Mutating a nanobody against a Nitrospirota PilZ domain-containing protein

Target, a PilZ domain-containing protein from a Nitrospirota bacterium: MDRRQHRRVPVCYLSTFSTEKKTVGNAVVLDISLGGCRVHSIALVDPGTQVDLQIALPNQPVPFAVKRALVRWARRREFGVSFMSLRPEEQESLRRLMLSARAREPIFSAGV

Starting nanobody, numbered sequentially along the chain: EVQLVESGGGLVQAGDSLRLSCTASGRTSNIIGWAWFRQAPGKEREFVSVISLEDGLTDYADSVRGRFSISADSAKNTVYLQMNSLKPEDTAVYYCAVWARRRSSGRGSPELSVHWGQGTQVTVSS

Predicted starting complex, target first:
């Protein structure tokens, strides 16, 4: 099985999101795939909400930004999003992340 | 922009308590939340606890819920992690982290800024 193409890679990336209602929330990305991510969030969002998401990826000085992510489900303090339309450069960034093999790279390497 | 320093780690016995502290310096006025993470040898870094400064809500990983408590003192730019009923499985380097908003040069939405501490070792022996 090629886990990198279809499976979610477990991660621990700090992120933030905003909604059309100007709600801003702190989040932790717990897994990520080419099509979306699962997020731990204190702020509650409803399924169907469109969010702008910024994710601090390892070894990247500029956050990975997704401007049109759709909340597909929410339960407890987690929600899942789909990336609705990625620009070609965003999609390439995800591919490189998925191809870097291990989902276990240190999160803090760029800051320390 | 923001520097974080953790303290309070050490070697303790199972069942003991420890209190970790993390103090921010620099541009602290744009911090919107704090989190604790931990990383055991040979394992992925994992989420431990989070506190949002915007609404005061907290949350915890299931593995520590009921034993750990996060709190913040905004006047001191400090977050705490009170760790009770420690187990050998809690042995790890503990990191604090912050979310901050950073304004771009007027070209878009405010950008996320993330800062990490250097970590403090907690070792729990049986």
């Amino acid at each position: 099985m090629d886990r990198r193409q279809h499976r979610r890679v477990p991660v621990c990336y700090l992120s933030t999101f905003s909604t059309e209602k100007k709600t801003v929330g702190n989040a932790v990305v717990l897994d990520i795939s080419l099509g979306g991510c699962r997020v731990h969030s204190i702020a509650l969002v409803d399924p169907g909400t469109q969010v702008d998401l910024q994710i601090a990826l390892p070894n990247q000085p500029v956050p990975f930004a997704v401007k049109r992510a759709l909340v597909r489900w929410a339960r407890r303090r987690e929600f899942g999003v789909s990336f609705m339309s990625l620009r070609p450069e965003e999609q390439e960034s995800l591919r490189r992340l998925m191809l870097s093999a291990r989902a276990r790279e240190p999160i803090f390497s760029a800051g320390v | 922009e923001v520097q974080l320093v953790e303290s309070g780690g050490g070697l303790v016995q199972a069942g003991d308590s420890l209190r970790l502290s993390c103090t921010a310096s620099g541009r602290t006025s744009n911090i919107i939340g704090w989190a604790w993470f931990r990383q055991a040898p040979g394992k992925e870094r994992e989420f431990v606890s989070v506190i949002s400064l915007e609404d005061g809500l907290t949350d915890y990983a299931d593995s520590v819920r009921g034993r750990f408590s996060i709190s913040a003192d905004s006047a001191k730019n400090t977050v705490y992690l009170q760790m009770n009923s420690l187990k050998p499985e809690d042995t790890a380097v503990y990191y604090c982290a912050v979310w901050a908003r950073r304004r771009s040069s007027g070209r878009g939405s405010p950008e996320l800024s993330v800062h990490w501490g250097q970590g403090t070792q907690v070792t729990v022996s049986s």

Nothing here has been measured; all structures and effects on binding are computed predictions.

1. W99S in the binder is expected to lower affinity for the target. Trp99, in CDR3, packs against target strand residues Leu14, Asn26 and Val28 and hydrogen-bonds to the backbone of Ser15 and Ala27. The serine mutant has no reliable docked position. Serine probably cannot replace an indole ring that offers both a broad nonpolar face and a hydrogen-bond donor. The starting sequence remains the working design.

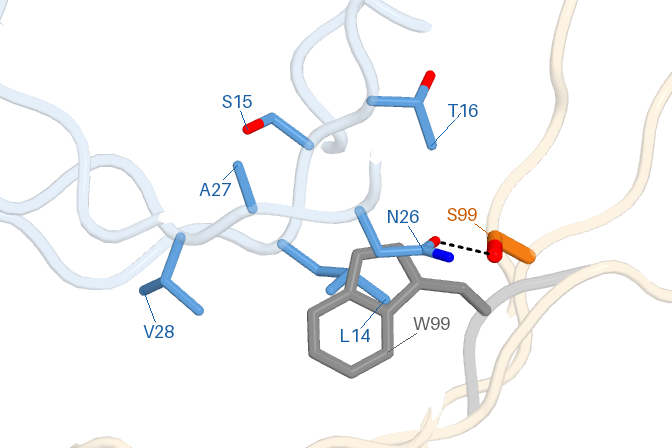
W99S beside target Leu14, Ser15, Asn26, Ala27 and Val28, with the old side chain gray, the new one orange and target residues blue. Each close-up shows one of several predicted models, with close polar atoms joined by dashes; the text goes by what most predictions agree on, which may be fewer bonds.

2. Versus the working design, V98S is predicted to bind worse. Binder Val98, in CDR3, only grazes target Leu14, so direct contact explains little, and the mutant cannot be placed with confidence. The valine may instead support the loop that presents Trp99. It stays.

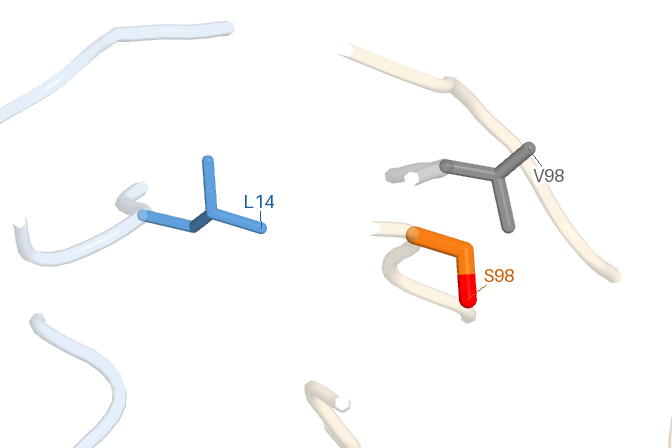
V98S near target Leu14.

3. Modelled binding by the G33R mutant trails that of the working design by a wide margin. Gly33, in the binder's CDR1, makes only faint contact with target Asn26, and with arginine the model finds no dependable complex. There may be no room for a side chain here, or the loop may need a backbone shape that glycine allows. Gly33 is kept.

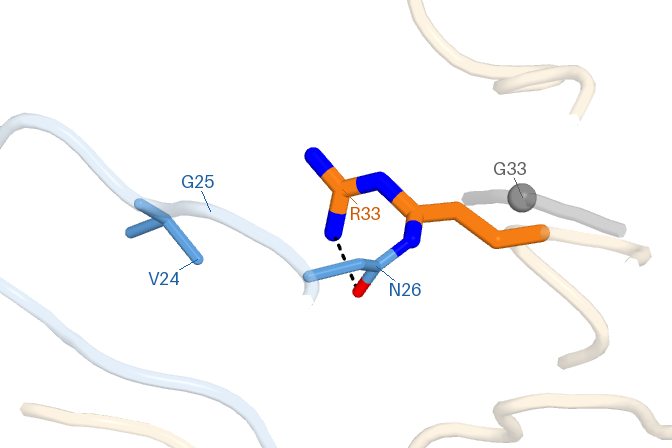
G33R with target Val24, Gly25 and Asn26.

4. For the L57Y mutant, the computed result is a large loss of binding relative to the working design. Binder Leu57, in CDR2, rests against Ile42 in a target loop, a match of two aliphatic side chains. The mutant's placement is uncertain. A rigid aromatic ring plausibly fits this spot less well than leucine, which is retained.

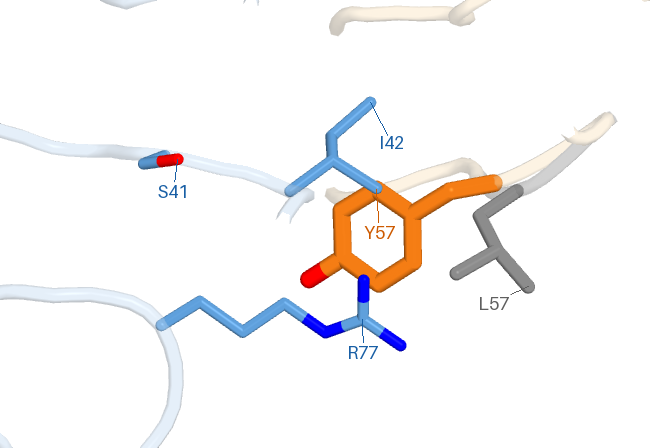
L57Y, overlaid on the earlier design's pose, with target Ser41, Ile42 and Arg77.

5. S52N with E111Y seems, in the prediction, to hurt binding. Both binder positions are in light contact beforehand: Ser52 of CDR2 with target Asn26 and Ile42, and Glu111 of CDR3 with target Gln54 and Pro63. Both side chains grow, which could crowd the interface, but there is no trustworthy pose to show this and their effects cannot be separated. Neither is kept.

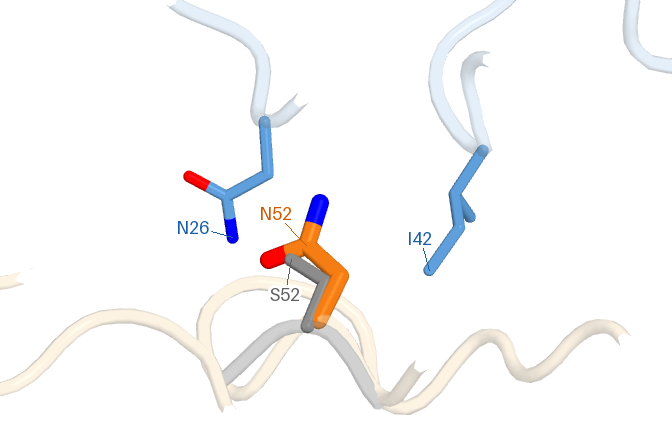
S52N, overlaid on the earlier design's pose, with target Asn26 and Ile42.

6. With D55M and T58L, binding to the target drops sharply, per the model. In the binder's CDR2, Asp55 just brushes target Ile42, and Thr58 brushes Ile42 and Arg77. The mutant does not dock convincingly. Such slight contacts do not account for the loss; replacing two polar residues with nonpolar ones may disturb CDR2 itself. The working design is unchanged.

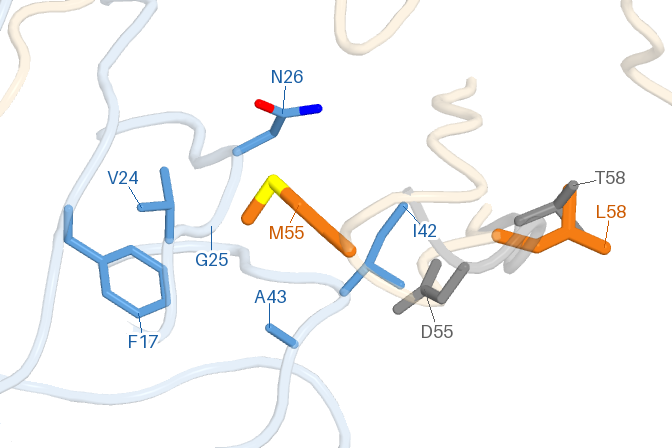
D55M and T58L, overlaid on the earlier design's pose, with target residues including Val24, Asn26, Ile42 and Ala43.

7. L57S and V114I together are expected to lower affinity for the target. Binder Leu57 packs against target Ile42, and Val114, in CDR3, against target Leu14 and Ala56. No reliable complex emerges for the mutant. Serine gives up nonpolar surface at one site while isoleucine adds bulk at the other, and either could be responsible. Both are dropped.

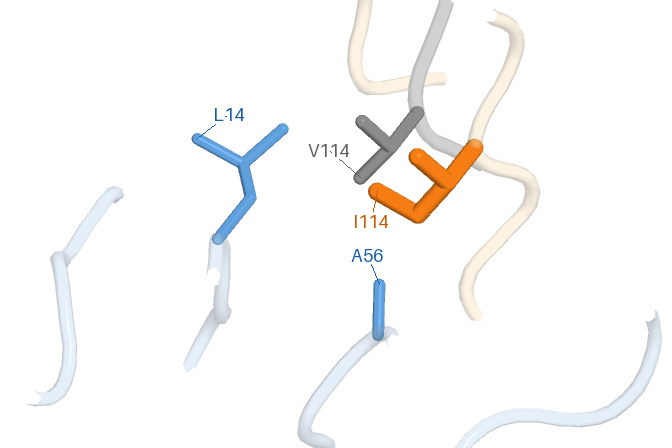
V114I with target Leu14 and Ala56.

8. Versus the working design, the G33K and R101Q mutant is predicted to bind far worse. Binder Gly33 lies at the edge of contact with target Asn26, and Arg101, in CDR3, leans on target Val24. The mutant's binding mode is unresolved. Lysine may cause the same trouble as arginine did at position 33, though shortening residue 101 could contribute. Neither mutation is adopted.

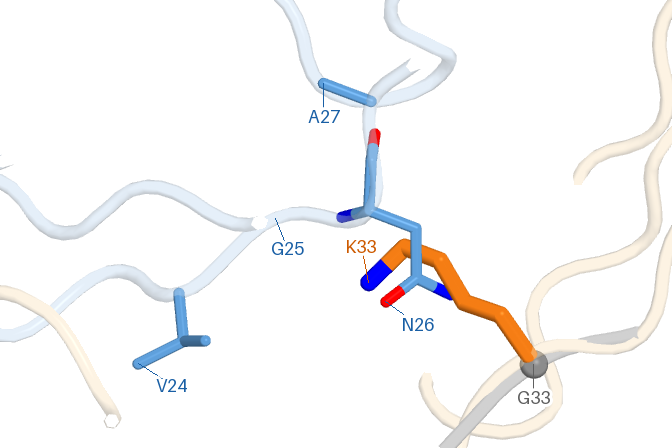
G33K, overlaid on the earlier design's pose, with target Val24, Gly25, Asn26 and Ala27.

9. Computed binding by the G33P mutant falls far below that of the working design. Again the binder glycine near target Asn26 is replaced, and again no dependable pose results. Proline is compact and uncharged, so length and positive charge cannot be the whole explanation at this position. A need for glycine's minimal size or backbone freedom would fit all three replacements. Gly33 stays.

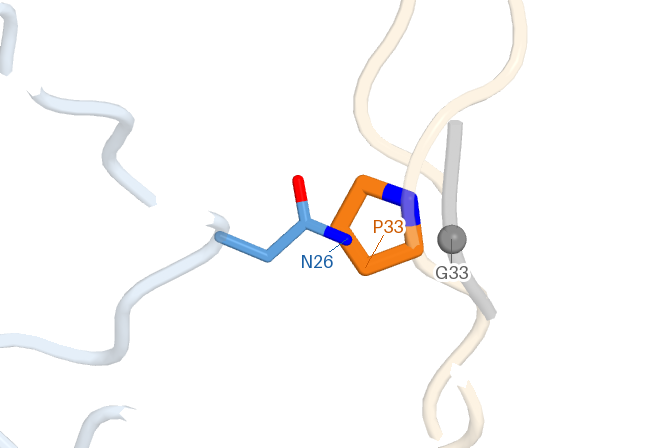
G33P, overlaid on the earlier design's pose, with target Asn26.

10. For the R102G and P110R mutant, the predicted result is a gain in binding over the working design. Both positions are in CDR3. Residue 102 has no persistent target contact before or after, and Arg110 keeps the backbone hydrogen bond that Pro110 makes to target Gln54. Elsewhere, binder Asp59 gains packing against target Ile42 and Trp99 against Ser15, while binder Arg65 trades the nearby like charge of target Arg76 for that of Arg77. Contacts at the mutated sites do not explain the gain, which may come from a more adaptable loop. Both mutations enter the working design.

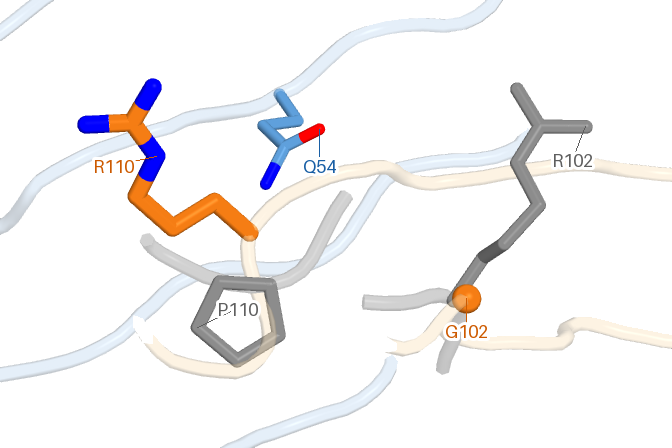
P110R and R102G, with target Gln54.

11. I32Y seems, in the prediction, to help binding greatly. Binder Ile32, in CDR1, packs against target Asn26 and makes a backbone hydrogen bond to it. Tyr32 keeps the packing and hydrogen-bonds to target Thr16 instead, while binder Ser52 picks up a hydrogen bond to Asn26. Trp99 now packs against target Ala27 but loses its bond to that backbone and its packing on Ser15, and Asp59 slips off target Ile42. Tyrosine probably suits these polar strand residues because its ring can lie against one while its hydroxyl reaches another. I32Y joins the working design.

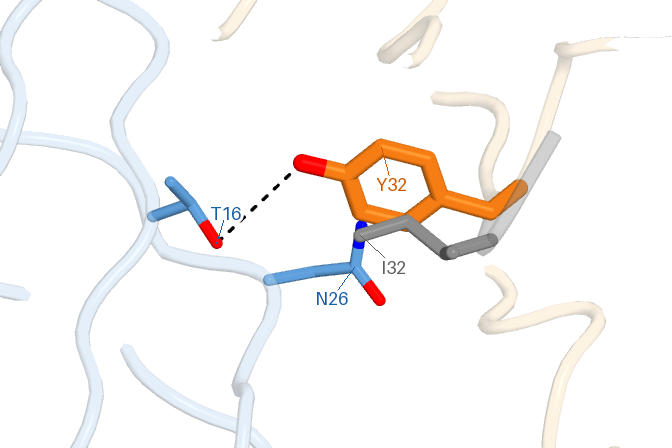
I32Y with target Thr16 and Asn26.

12. With S52R and L112A, binding to the target drops steeply, per the model. Binder Ser52 hydrogen-bonds to target Asn26. Leu112, in CDR3, packs against target Ser15, Thr16 and Gln54, with a backbone hydrogen bond to Gln54. The mutant cannot be docked with confidence. Arginine may be too long for the serine's place and alanine too short to cover the leucine's patch, but their shares are unknown. Both are discarded.

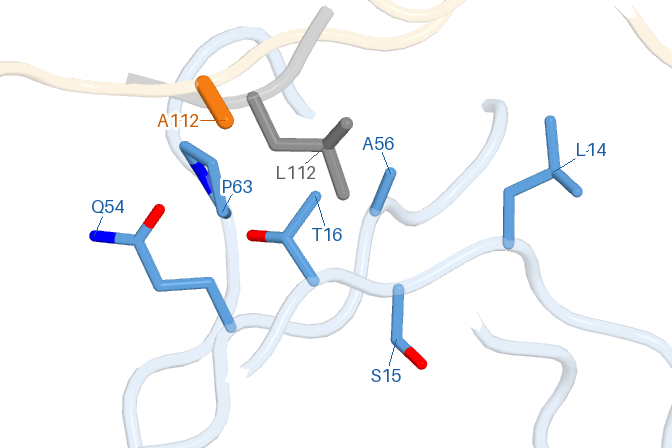
L112A with target residues including Ser15, Thr16, Gln54 and Ala56.

13. E111L and V114A in the binder are expected to raise affinity for the target. Glu111 packs against target Pro63 in the working design, and Leu111 keeps that contact with a side chain better matched to a nonpolar ring. Ala114 still touches target Leu14 but loses the valine's contact with Ala56. Binder Asp59 also regains packing against target Ile42. The gain could come from removing a charge at 111, easing the fit at 114, or both. The pair is carried forward.

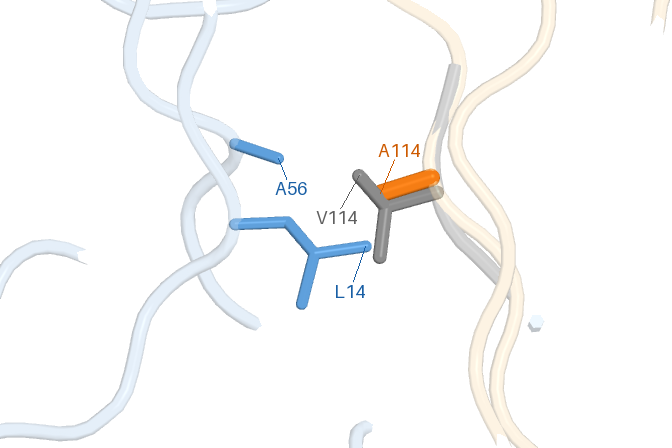
V114A with target Leu14 and Ala56.

14. Versus the working design, Y32A with V50L is predicted to bind worse. Binder Ala32 loses the tyrosine's hydrogen bond to target Thr16 and its packing against Asn26, making only a backbone hydrogen bond to Asn26. In CDR2, Leu50 contacts target Ile42 as Val50 does. Trp99 recovers its bond to the target Ala27 backbone and Leu112 reaches target Pro63, evidently without compensating. The missing ring is the likelier cause, although V50L is not tested alone. Tyr32 and Val50 stay.

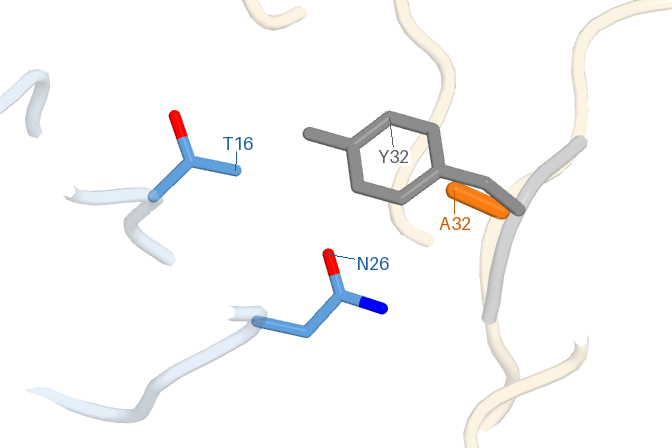
Y32A with target Thr16 and Asn26.

15. Modelled binding by the Y32I and L112I mutant trails that of the working design. Binder Ile32 only skims target Thr16 and Asn26, and the hydrogen bond from binder Ser52 to Asn26 disappears. Ile112 keeps the contacts with target Ser15, Thr16 and Gln54, including the backbone bond, but touches Pro63 in place of Ala56, which Leu112 reaches in the working design. Undoing I32Y could account for the loss, so the cost of isoleucine at 112 is unclear. Neither is kept.

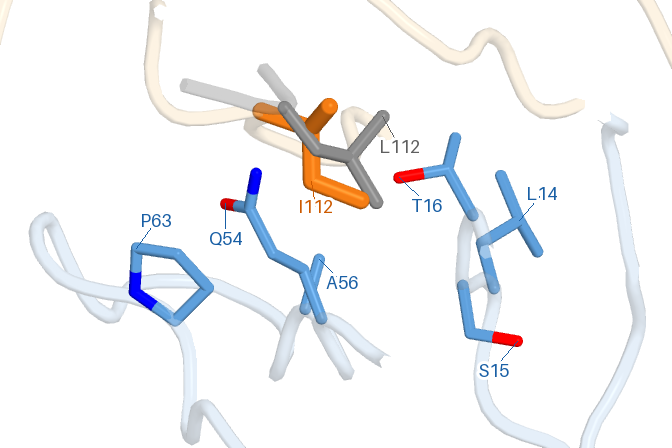
L112I with target residues including Ser15, Thr16, Gln54, Ala56 and Pro63.

16. For the S52H and A114L mutant, the computed result is a large loss of binding relative to the working design. Binder His52 packs against target Asn26 but lacks the serine's hydrogen bond. Leu114 contacts target Ala56 as well as Leu14, and the binder shifts on the target. Two larger side chains may be pushing it out of its better seating despite the added contact. The working design keeps Ser52 and Ala114.

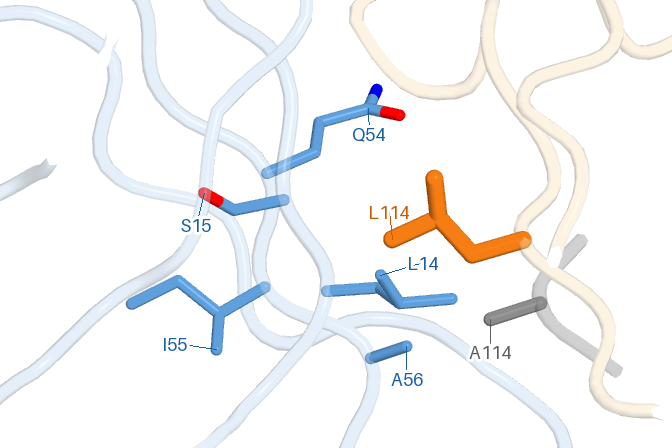
A114L with target residues including Leu14, Gln54 and Ala56.

17. Y32K with D59E seems, in the prediction, to hurt binding badly. Binder Lys32 loses the bond to target Thr16 and hardly reaches Asn26. In CDR2, Glu59 preserves the salt bridge and packing with target Arg77, but it only rests against His40, where Asp59 makes a hydrogen bond, and it leaves Ile42. Binder Phe47 gains contact with target Val28 and Arg65 moves clear of target Arg76, but Ser52 loses its bond to Asn26 and binder Asp62 its salt bridge to Arg76. The longer glutamate may misplace the carboxylate, although lysine could explain much of the loss. Both are dropped.

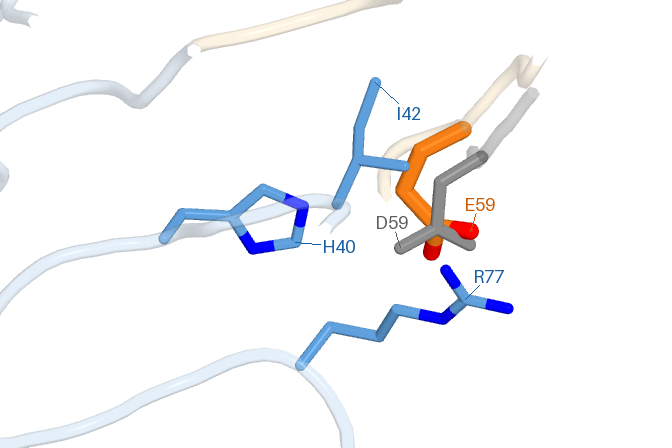
D59E with target His40, Ile42 and Arg77.

18. With L112V, binding to the target drops markedly, per the model. Binder Val112 retains packing against target Thr16 and Gln54 and the backbone bond to Gln54, but it loses Ser15 and Ala56 and touches Pro63 instead. Binder Ser52 also loses its hydrogen bond to target Asn26. This single mutation shows that the side chain matters even when the backbone bond survives. Leucine's reach and its branching farther from the backbone probably fit better than valine, isoleucine or alanine. Leu112 stays.

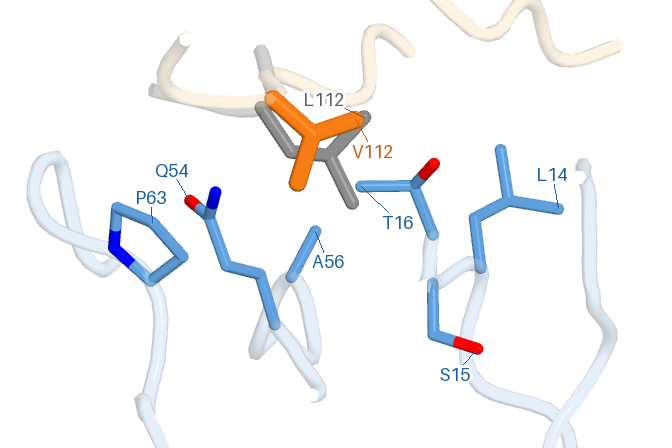
L112V with target residues including Ser15, Thr16, Gln54, Ala56 and Pro63.

19. Y32K and L57Y together are expected to lower affinity substantially. Binder Lys32 makes only a backbone hydrogen bond to target Asn26, losing the tyrosine's packing and its bond to Thr16. Tyr57 keeps contact with target Ile42 and adds packing and a hydrogen bond to Arg77, while binder Asp59 loses its packing against both and Ser52 its bond to Asn26. Trp99 regains the target Ala27 backbone and Leu112 touches target Pro63. Tyr57 may be crowding out Asp59, and since L57Y also fares poorly alone, both mutations plausibly contribute. Neither is adopted.

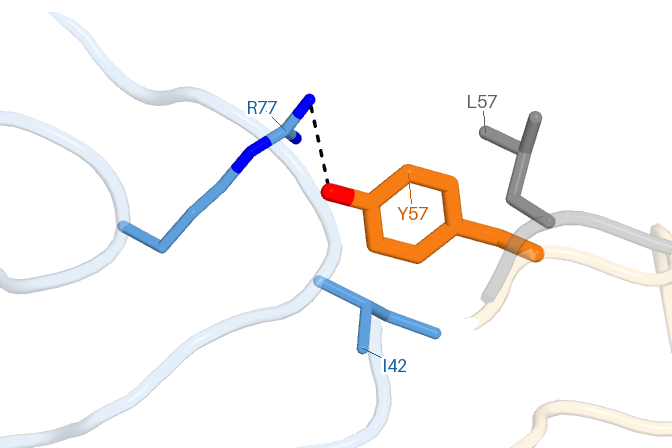
L57Y with target Ile42 and Arg77.

The best design overall is the one from mutant 13, carrying I32Y, R102G, P110R, E111L and V114A. Its interface is modelled with confidence, and it is predicted to bind far better than the starting nanobody.

Best design: EVQLVESGGGLVQAGDSLRLSCTASGRTSNIYGWAWFRQAPGKEREFVSVISLEDGLTDYADSVRGRFSISADSAKNTVYLQMNSLKPEDTAVYYCAVWARGRSSGRGSRLLSAHWGQGTQVTVSS

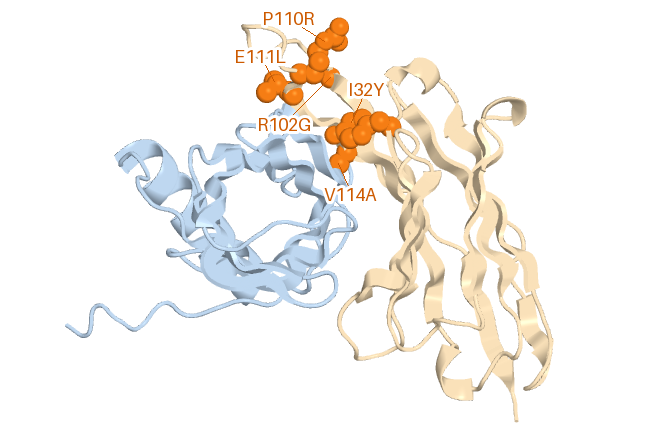
The whole final complex, with the target pale blue, the binder pale orange and side chains that differ from the start as orange spheres.

For this target, the predictions favor a binder that covers the nonpolar patch around Leu14 and Val28 with aromatic side chains. Binder Trp99 does this while hydrogen-bonding to the target Ser15 backbone, supported by framework Phe37 and Trp116. At polar target Thr16 and Asn26, they favor tyrosine at binder position 32, the clearest single gain, alongside a small hydrogen-bonding serine at 52.

Around target Gln54, the preferred CDR3 makes backbone hydrogen bonds from positions 110 and 112, with leucine at 112 spanning target Ser15, Thr16 and Ala56. Leucine at 111 against target Pro63 and a small alanine at 114 against Leu14 are favored as a pair, as are Gly102 and Arg110. On the target's loops, Ile42 is met by aliphatic binder Val50 and Leu57. Target Arg77 and Arg76 pair with binder Asp59 and Asp62, with Asp59 also bonding to target His40.

The predictions argue against replacing binder Gly33, putting serine at 98 or 99, shortening Leu112 or placing tyrosine at 57. With less certainty, because these mutations come in pairs, they also disfavor lysine at 32, larger side chains at 52 and 114, glutamate at 59, and nonpolar replacements at 55 and 58.